# What a HAD Family Hydrolase Asks of a Nanobody

## The target surface

The surface to be covered belongs to a HAD family hydrolase from Actinomycetes, and it has two characters. One part is polar and largely acidic: loops carrying Asp10, Asp13, Asp94 and Asp121, with Glu124 on a nearby helix and Lys95 as a positive exception. The other is greasy: Phe20, Leu24, Val25 and Leu28 on strands, and Met66, Met67 and Leu70 on a helix. Between them runs a loop from Asn58 to Ala62. Enzymes of this family typically use an aspartate in catalysis.

The binder is a nanobody, which meets its target mainly through three loops, CDR1 to CDR3. Structures and outcomes here are computed, not measured: each effect on binding is a call based on how a structure prediction model scored the interface. Whether any of these designs binds in reality is unknown.

Numbering is sequential along each chain, not an antibody scheme. Each trial changes the current lead, the best design so far.

Target sequence: MAENRAVFFDIGDTLASPVFEAGLVARLAVYPFVPDVMARLRAAGGDDVELAVGLISNTGHATAAMMNDLLSESGLQALVDTDLCLFSSVEGLDKSQPAFFELARDRADVSAASCVFVGEDAAERAIAASVGFRVSPHPLHVLHLVETERSTNPHV

Starting nanobody: QVQLQESGGGLEQAGDSLRLSCAASGLISSNNAGGWFRQAPGKEREFVAYINWSGSKKYYTNSVKGRFTISRDNAKNTVYLQMNSLKPEDTAVYYCARGPSDSSFDNFLNFEYWGQGTQVTVSS

Modelled complex:
Amino acid sequence: MAENRAVFFDIGDTLASPVFEAGLVARLAVYPFVPDVMARLRAAGGDDVELAVGLISNTGHATAAMMNDLLSESGLQALVDTDLCLFSSVEGLDKSQPAFFELARDRADVSAASCVFVGEDAAERAIAASVGFRVSPHPLHVLHLVETERSTNPHV
Amino acid sequence: QVQLQESGGGLEQAGDSLRLSCAASGLISSNNAGGWFRQAPGKEREFVAYINWSGSKKYYTNSVKGRFTISRDNAKNTVYLQMNSLKPEDTAVYYCARGPSDSSFDNFLNFEYWGQGTQVTVSS
Repeated sequence: MAENRAVFFDIGDTLASPVFEAGLVARLAVYPFVPDVMARLRAAGGDDVELAVGLISNTGHATAAMMNDLLSESGLQALVDTDLCLFSSVEGLDKSQPAFFELARDRADVSAASCVFVGEDAAERAIAASVGFRVSPHPLHVLHLVETERSTNPHV
Repeated sequence: QVQLQESGGGLEQAGDSLRLSCAASGLISSNNAGGWFRQAPGKEREFVAYINWSGSKKYYTNSVKGRFTISRDNAKNTVYLQMNSLKPEDTAVYYCARGPSDSSFDNFLNFEYWGQGTQVTVSS
């Protein structure tokens, strides 16, 4: 059975550089390549099978409102599915725990094999893999995987 | 009870190096963030360096970039600050801190656990 797919991105050092002021993240500097990667990723989805794009981030004590402001001001909010943005400070779990990736999978309502975690932290990728996620170290890498799979194996 | 103990402070000459250690005792989650802060006499406590739980993300205040390196050894539950090319402006009490959640978005002033501080004095 064809099912939707979901790609969950880390934020810091994956999609954006956090800019700190007085020990707080004041804004996110989104990398210039990110909007194009997101657009191409969405376009690689099939007509009948959606490719959802979300976030999974350790956010300390940031409130949902603070995260929403950071994402909106940076332009990231427009590039991702709001319902698939998981913040550790809101969910009560973090990326050192397999349960956080299980929550992301459940929120996307797909199997773990249909989920990809994208992040530069190898320890976090290992935890995502332990719950059955596919993993990628970089947004350009996951874009290549998705585009290649569509062209060579388009069953969905 | 979690307690943090800094060590390695002392009196150094400008240009010298010093390594601070922060060992945690008690039950603390391996998924904590680590940080270093400093406070010079008559000044507010300021952020120096941050490290996430895995050590893959590190952030520094501008005045120490290229000179200080934060690191951690999770097997020893210890966070380090390697301070190279010391300047008199680095003179301060240095505090280590640990947070309950590991994130690049932490409010560094809201770390849950703090050490008692260790004096670093740099003479010209």

## CDR2, positions 54 and 56

Q: Trial 1 makes the mutation Ser54 to Ile in the binder's CDR2, trading a small polar side chain for a larger greasy one. What happens?

A: Predicted binding is reduced, so the starting design remains the current lead. The model settles on no reliable arrangement for either version, which leaves no contacts to compare. One possible reason is that isoleucine lacks serine's hydroxyl and cannot hydrogen-bond through its side chain.

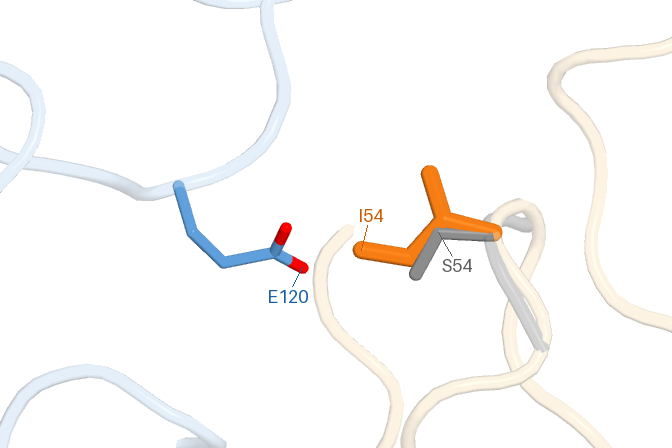
Close-up of the binder's Ser54 to Ile, with the old side chain in gray, the new one in orange and the target's Glu120 in blue. In every panel, a dashed line is a polar contact in that particular model; the text follows the consensus of the predictions, so the two can differ.

Q: Trial 2 turns to the binder's Ser56, also in CDR2, and mutates it to Asp. Does a negative charge help here?

A: The mutant scores below the current lead, which stays as it was. Again the modelled pose is too uncertain to show what either residue touches. Adding negative charge to a binder facing a largely acidic surface may be unfavorable, but that is only an inference from charge.

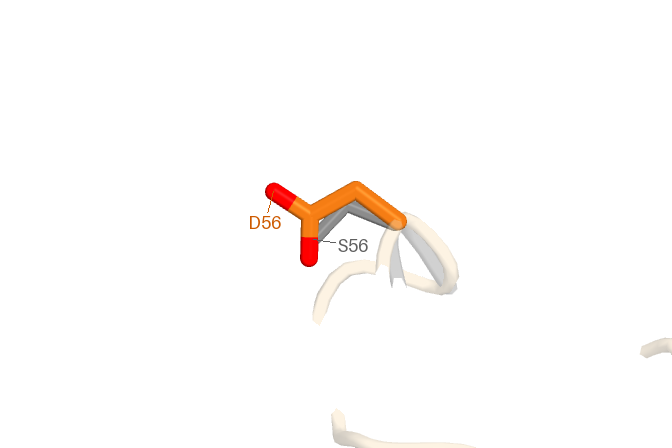
Close-up of the binder's Ser56 to Asp, with no target residue close enough to be drawn.

## CDR3 and its CDR2 neighbor

Q: Trial 3 makes two mutations in the binder's CDR3 together: Ser103 to Thr, a modest change, and Phe105 to Asp, which replaces an aromatic ring with a charge. What is the combined effect?

A: Predicted binding is essentially unchanged, and the current lead is kept. Without a dependable pose before or after, the contacts cannot say why. The two effects might be small or might offset each other; this trial cannot separate them.

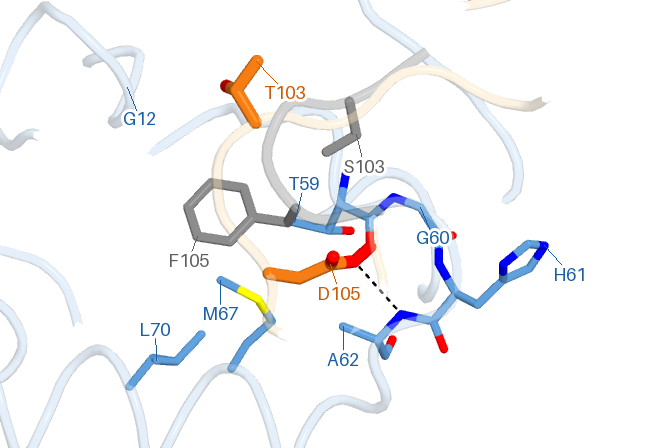
Close-up of the binder's Ser103 to Thr and Phe105 to Asp, with the target's Gly12, Thr59, Gly60, His61, Ala62, Met67 and Leu70.

Q: Trial 4 pairs Lys57 to Asp in the binder's CDR2 with Ser104 to Thr in its CDR3. How does the pair fare?

A: The pair is predicted to be damaging, and the current lead does not change. No trustworthy contacts are available for either position. Reversing the charge at 57 could plausibly hurt against so many target acids, but the threonine came along too, so neither mutation can be blamed alone.

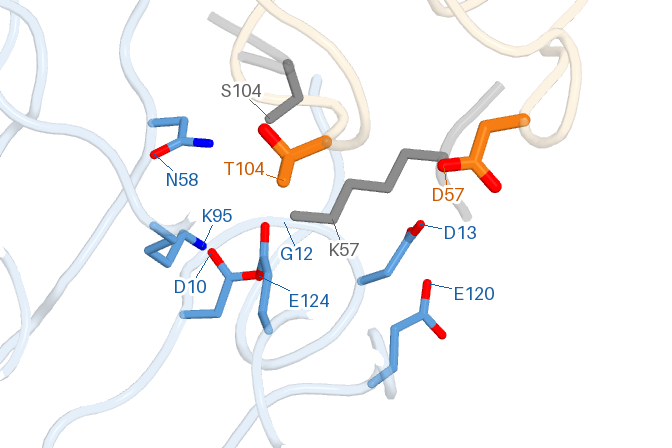
Close-up of the binder's Lys57 to Asp and Ser104 to Thr, with the target's Asp10, Gly12, Asp13, Asn58, Lys95, Glu120 and Glu124.

Q: Trial 5 mutates Glu112, near the end of the binder's CDR3, to Asp. The charge stays and the side chain shortens. Does that matter?

A: Computed binding goes up, and this design becomes the current lead. The pose is now clear enough to read: the binder's Asp112 hydrogen-bonds to the target's His61. The shorter acid may suit this spot better, though the glutamate's contacts were never resolved, so the bond cannot be called new.

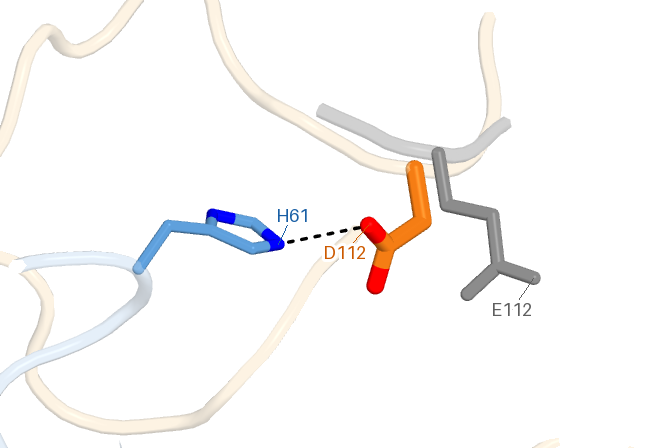
Close-up of the binder's Glu112 to Asp, with the target's His61.

## CDR2 beside Asp121

Q: Trial 6 returns to the binder's Ser56 and mutates it to Asn, which is larger but still polar and uncharged. Is there a difference?

A: No real one: the mutation is predicted to be tolerated, and the current lead stands. Serine hydrogen-bonds to the target's Asp121 and rests against it, and asparagine does both as well. That shared polar character probably explains the similar result, even though the binder's Asp106 loses a hydrogen bond to the target's His61.

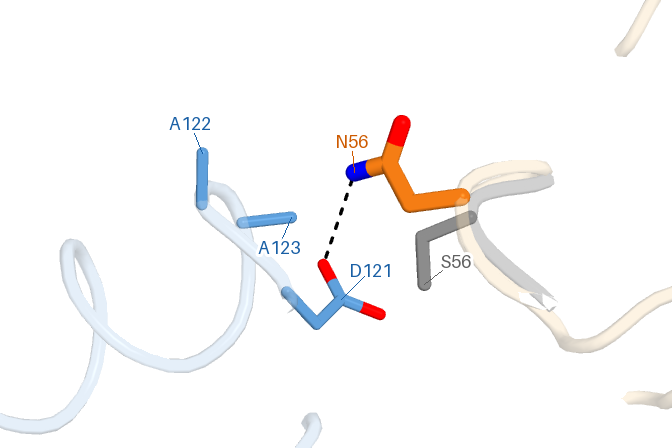
Close-up of the binder's Ser56 to Asn, with the target's Asp121, Ala122 and Ala123.

## CDR3 between Asn58 and Lys95

Q: Trial 7 mutates the binder's Ser103, in CDR3, to Asp. What does a negative charge do at this position?

A: Predicted binding is improved, giving a new current lead. Serine only grazed the target's Gly60. Asp103 forms a salt bridge with the target's Lys95 and a backbone-to-backbone hydrogen bond with Asn58. The attraction to Lys95 may outweigh the nearby like charges of the target's Asp10 and Glu124. The whole pose also shifts, however, and the binder's Lys57 gains a salt bridge with the target's Glu120, so the credit may be shared.

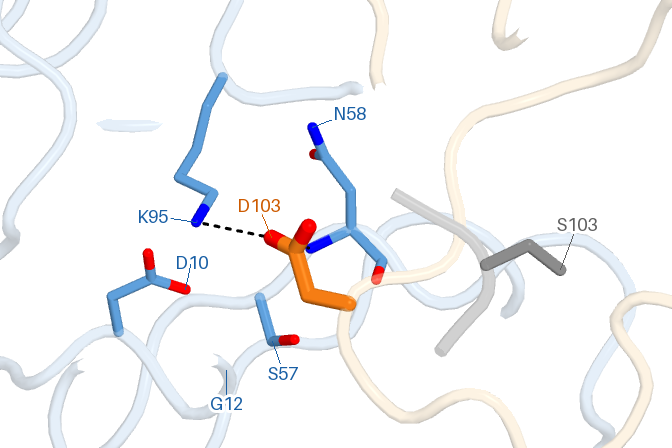
Close-up of the binder's Ser103 to Asp, with the target's Asp10, Gly12, Ser57, Asn58 and Lys95.

Q: Trial 8 mutates the binder's Asn110, later in CDR3, to Gln, keeping the same chemical group on a longer side chain. Is the extra length acceptable?

A: There is a large predicted loss, and the current lead stays. Yet the local contacts look the same: residue 110 still uses its backbone to hydrogen-bond to the target's His61 and still rests against it. Elsewhere, the binder's Lys57 loses packing against the target's Gly12 and Glu120, and its Asp102 loses Thr59. These changes do not clearly explain so large a drop.

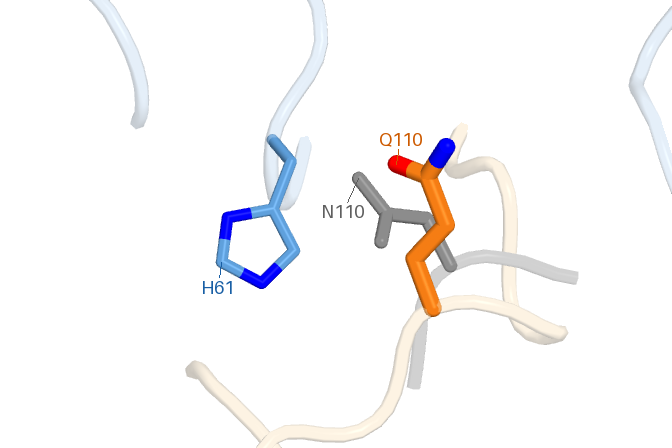
Close-up of the binder's Asn110 to Gln, with the target's His61.

Q: Trial 9 mutates the binder's Asp103 to Glu, with the same charge and one more carbon. Can glutamate stand in?

A: It scores far below the current lead, which is retained. Glu103 loses the salt bridge with the target's Lys95 but stays close to the like charge of Asp10. Its backbone now pairs with the target's Gly60 instead of Asn58. The longer side chain probably does not fit the same arrangement. The binder's Lys57 and Tyr59 also lose their bonds to the target's Glu120 and Asp13.

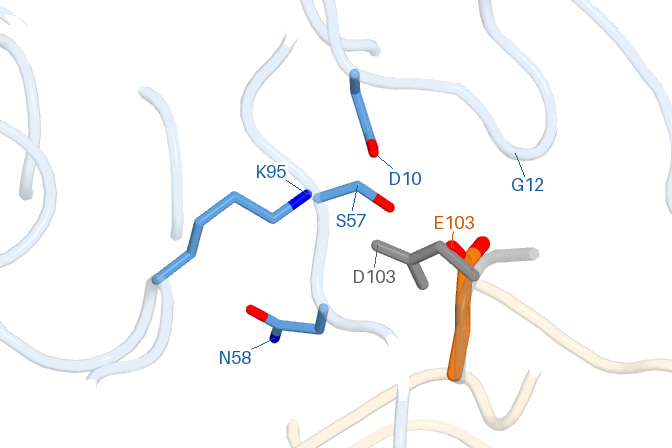
Close-up of the binder's Asp103 to Glu, with the target's Asp10, Gly12, Ser57, Asn58 and Lys95.

Q: Trial 10 mutates the same Asp103 to Thr, removing the charge. What follows?

A: Computed binding goes down, and the current lead is unchanged. Thr103 has only slight contact with the target's Gly60, and an uncharged side chain cannot form the salt bridge to Lys95, which likely contributes. The pose shifts as well: the binder's Phe105 gains contact with the target's Ile11, while its Lys57 loses Glu120.

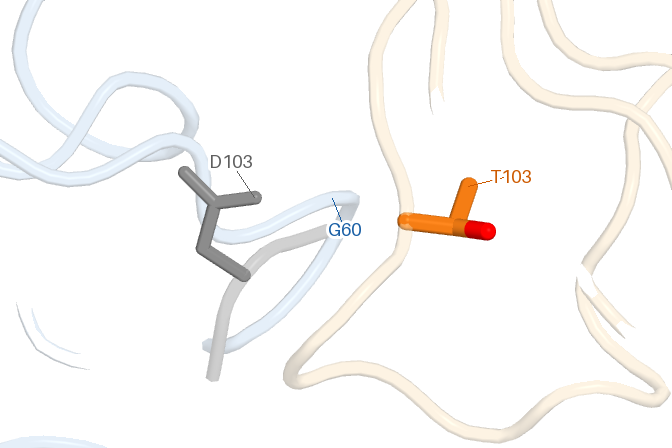
Close-up of the binder's Asp103 to Thr, with the target's Gly60.

## CDR2 at position 56

Q: Trial 11 mutates the binder's Ser56 to Gly, leaving no side chain beyond a hydrogen. What does that do beside the target's Asp121?

A: The mutation is predicted to be advantageous, and the result is the new current lead. Serine's hydrogen bond to Asp121 disappears, but the binder's Asn52 now makes one to the same residue. Glycine's small size may leave room for that exchange. The binder's Lys57 gives up its salt bridge with the target's Glu120, and its side chain hydrogen-bonds to the backbone of Gly12.

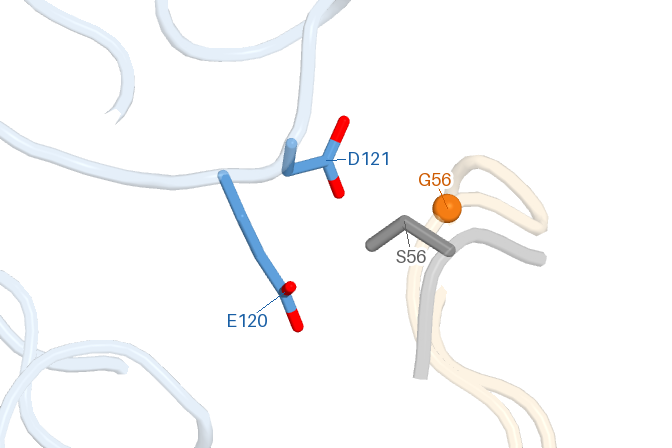
Close-up of the binder's Ser56 to Gly, with the target's Glu120 and Asp121.

## The aromatic stretch of CDR3

Q: Trial 12 mutates the binder's Phe105, in CDR3, to Trp. Does a bigger aromatic cover the greasy patch better?

A: Predicted binding is reduced, so the current lead holds. Phenylalanine lies against the target's Gly12, Pro18, Val25 and Leu28; tryptophan keeps only Pro18 and Val25. The larger ring system probably fits this space less well. A new backbone hydrogen bond from the binder's Asn110 to the target's His61 does not make up for it in the prediction.

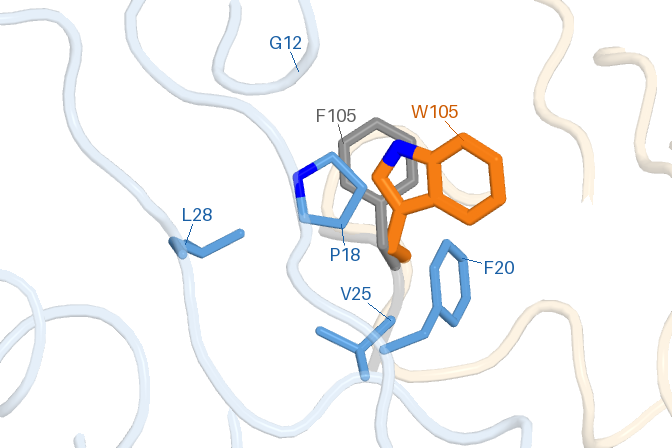
Close-up of the binder's Phe105 to Trp, with the target's Gly12, Pro18, Phe20, Val25 and Leu28.

Q: Trial 13 combines two mutations in the binder's CDR3: Asp106 to Asn, which removes a charge, and Leu109 to Phe, which adds an aromatic ring. What do they do together?

A: Together they bring a predicted gain, and the double mutant becomes the current lead. Asp106 touched the target's Met66; Asn106 also reaches Ala62, and its side chain hydrogen-bonds to the backbone of Met66. Leu109 touched the target's Leu24, and Phe109 adds Phe20. More greasy contact and a better polar match are both plausible reasons, but the trial does not show which mutation matters more.

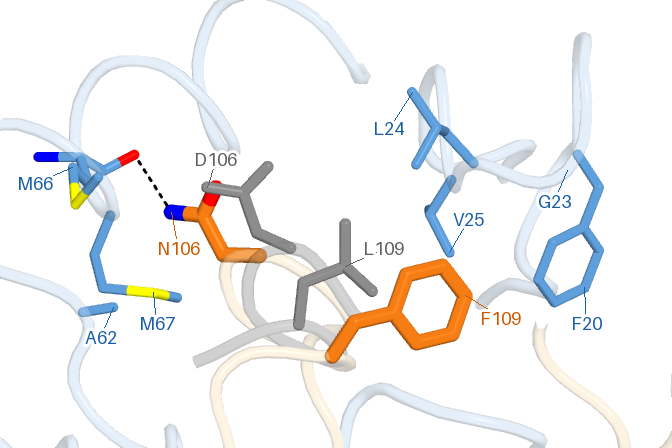
Close-up of the binder's Asp106 to Asn and Leu109 to Phe, with the target's Phe20, Gly23, Leu24, Val25, Ala62, Met66 and Met67.

## CDR3 at positions 103, 104 and 107

Q: Trial 14 mutates the binder's Ser104 to Tyr, a much larger side chain. Does added reach pay off?

A: It scores below the current lead, which remains in place, despite richer local contacts. Serine touches only the target's Met67, whereas tyrosine adds Ile11, Leu28, Ser57 and Thr59, plus a hydrogen bond to Ser57. The bulk may disturb its neighbors: the binder's Asp103 and Phe105 lose contacts with the target's Gly12, and Asn107 loses Met66.

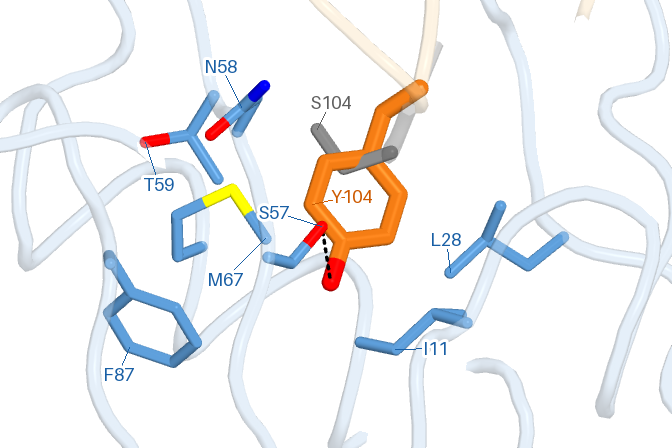
Close-up of the binder's Ser104 to Tyr, with the target's Ile11, Leu28, Ser57, Asn58, Thr59, Met67 and Phe87.

Q: Trial 15 mutates the binder's Asp103 to Tyr. Can an aromatic replace the acid?

A: The change is predicted to be strongly damaging, and the current lead stays. Tyr103 keeps the backbone hydrogen bond with the target's Asn58 but loses the one with Gly12 and the salt bridge with Lys95. Losing the negative charge is a likely factor. The pose also moves, taking the binder's Phe105 away from the target's Gly12 and Pro18 and onto Leu70.

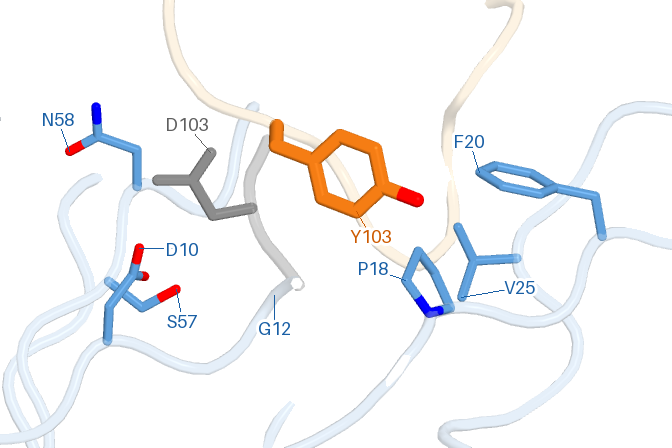
Close-up of the binder's Asp103 to Tyr, with the target's Asp10, Gly12, Pro18, Phe20, Val25, Ser57 and Asn58.

Q: Trial 16 mutates the binder's Asp103 to Gln and its Asn107 to His together. How does this pair do?

A: Computed binding drops sharply, and the current lead is kept. Gln103 sits against the target's Gly60 without the salt bridge to Lys95, as expected for a neutral side chain. His107 loses Asn107's contact with Met66 and only brushes Leu24. With two mutations and a shifted pose, the blame cannot be divided.

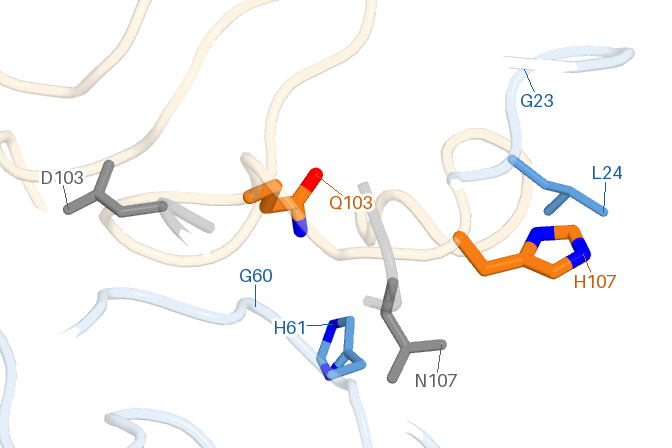
Close-up of the binder's Asp103 to Gln and Asn107 to His, with the target's Gly23, Leu24, Gly60 and His61.

## The full interface

The overall best is the lead from trial 13, predicted to be far better than the start. It carries Gly56, Asp103, Asn106, Phe109 and Asp112.

Final nanobody: QVQLQESGGGLEQAGDSLRLSCAASGLISSNNAGGWFRQAPGKEREFVAYINWSGGKKYYTNSVKGRFTISRDNAKNTVYLQMNSLKPEDTAVYYCARGPSDDSFNNFFNFDYWGQGTQVTVSS

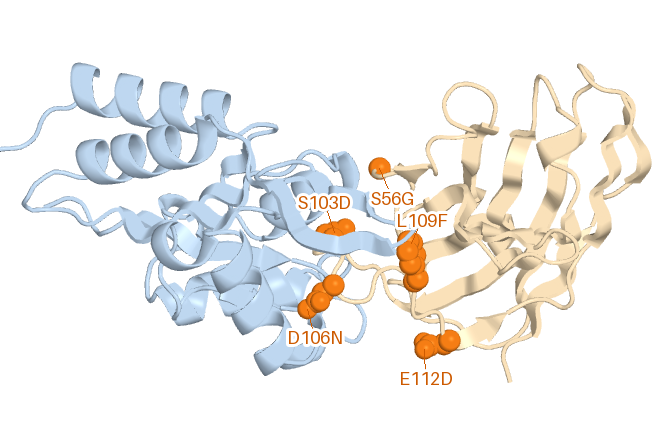
The whole final complex, with the target in pale blue, the binder in pale orange and the side chains that differ from the start as orange spheres.

## What this target wants from a binder

At the polar end, the predictions favor aspartate at binder position 103, facing the target's Lys95. Serine, glutamate, threonine and tyrosine all score lower there, as does glutamine when paired with His107. Charge alone is not enough, since glutamate fails too. Aspartate is also favored over glutamate at 112, near His61.

In CDR2, position 56 favors very little side chain: glycine leads, serine and asparagine score alike, and aspartate was worse in the starting design. Serine is preferred to isoleucine at 54, where it hydrogen-bonds to Asp121 in the final model. Lys57 forms a salt bridge with Asp10 there, and a negative charge at 57 looks unwise, though it was tried only alongside another mutation. Trp53, resting against Ala123 and Ile127, and Tyr59, bonded to Asp13, also contribute contacts but were never varied.

On the greasy side, the predictions favor phenylalanine over tryptophan at 105 and a small serine over tyrosine at 104. Asn106 and Phe109 are supported as a pair. Asn110 is best left alone, for reasons the contacts do not reveal. Overall, the things to avoid are oversized side chains in the tight parts of CDR3 and any change that costs the bridge to Lys95.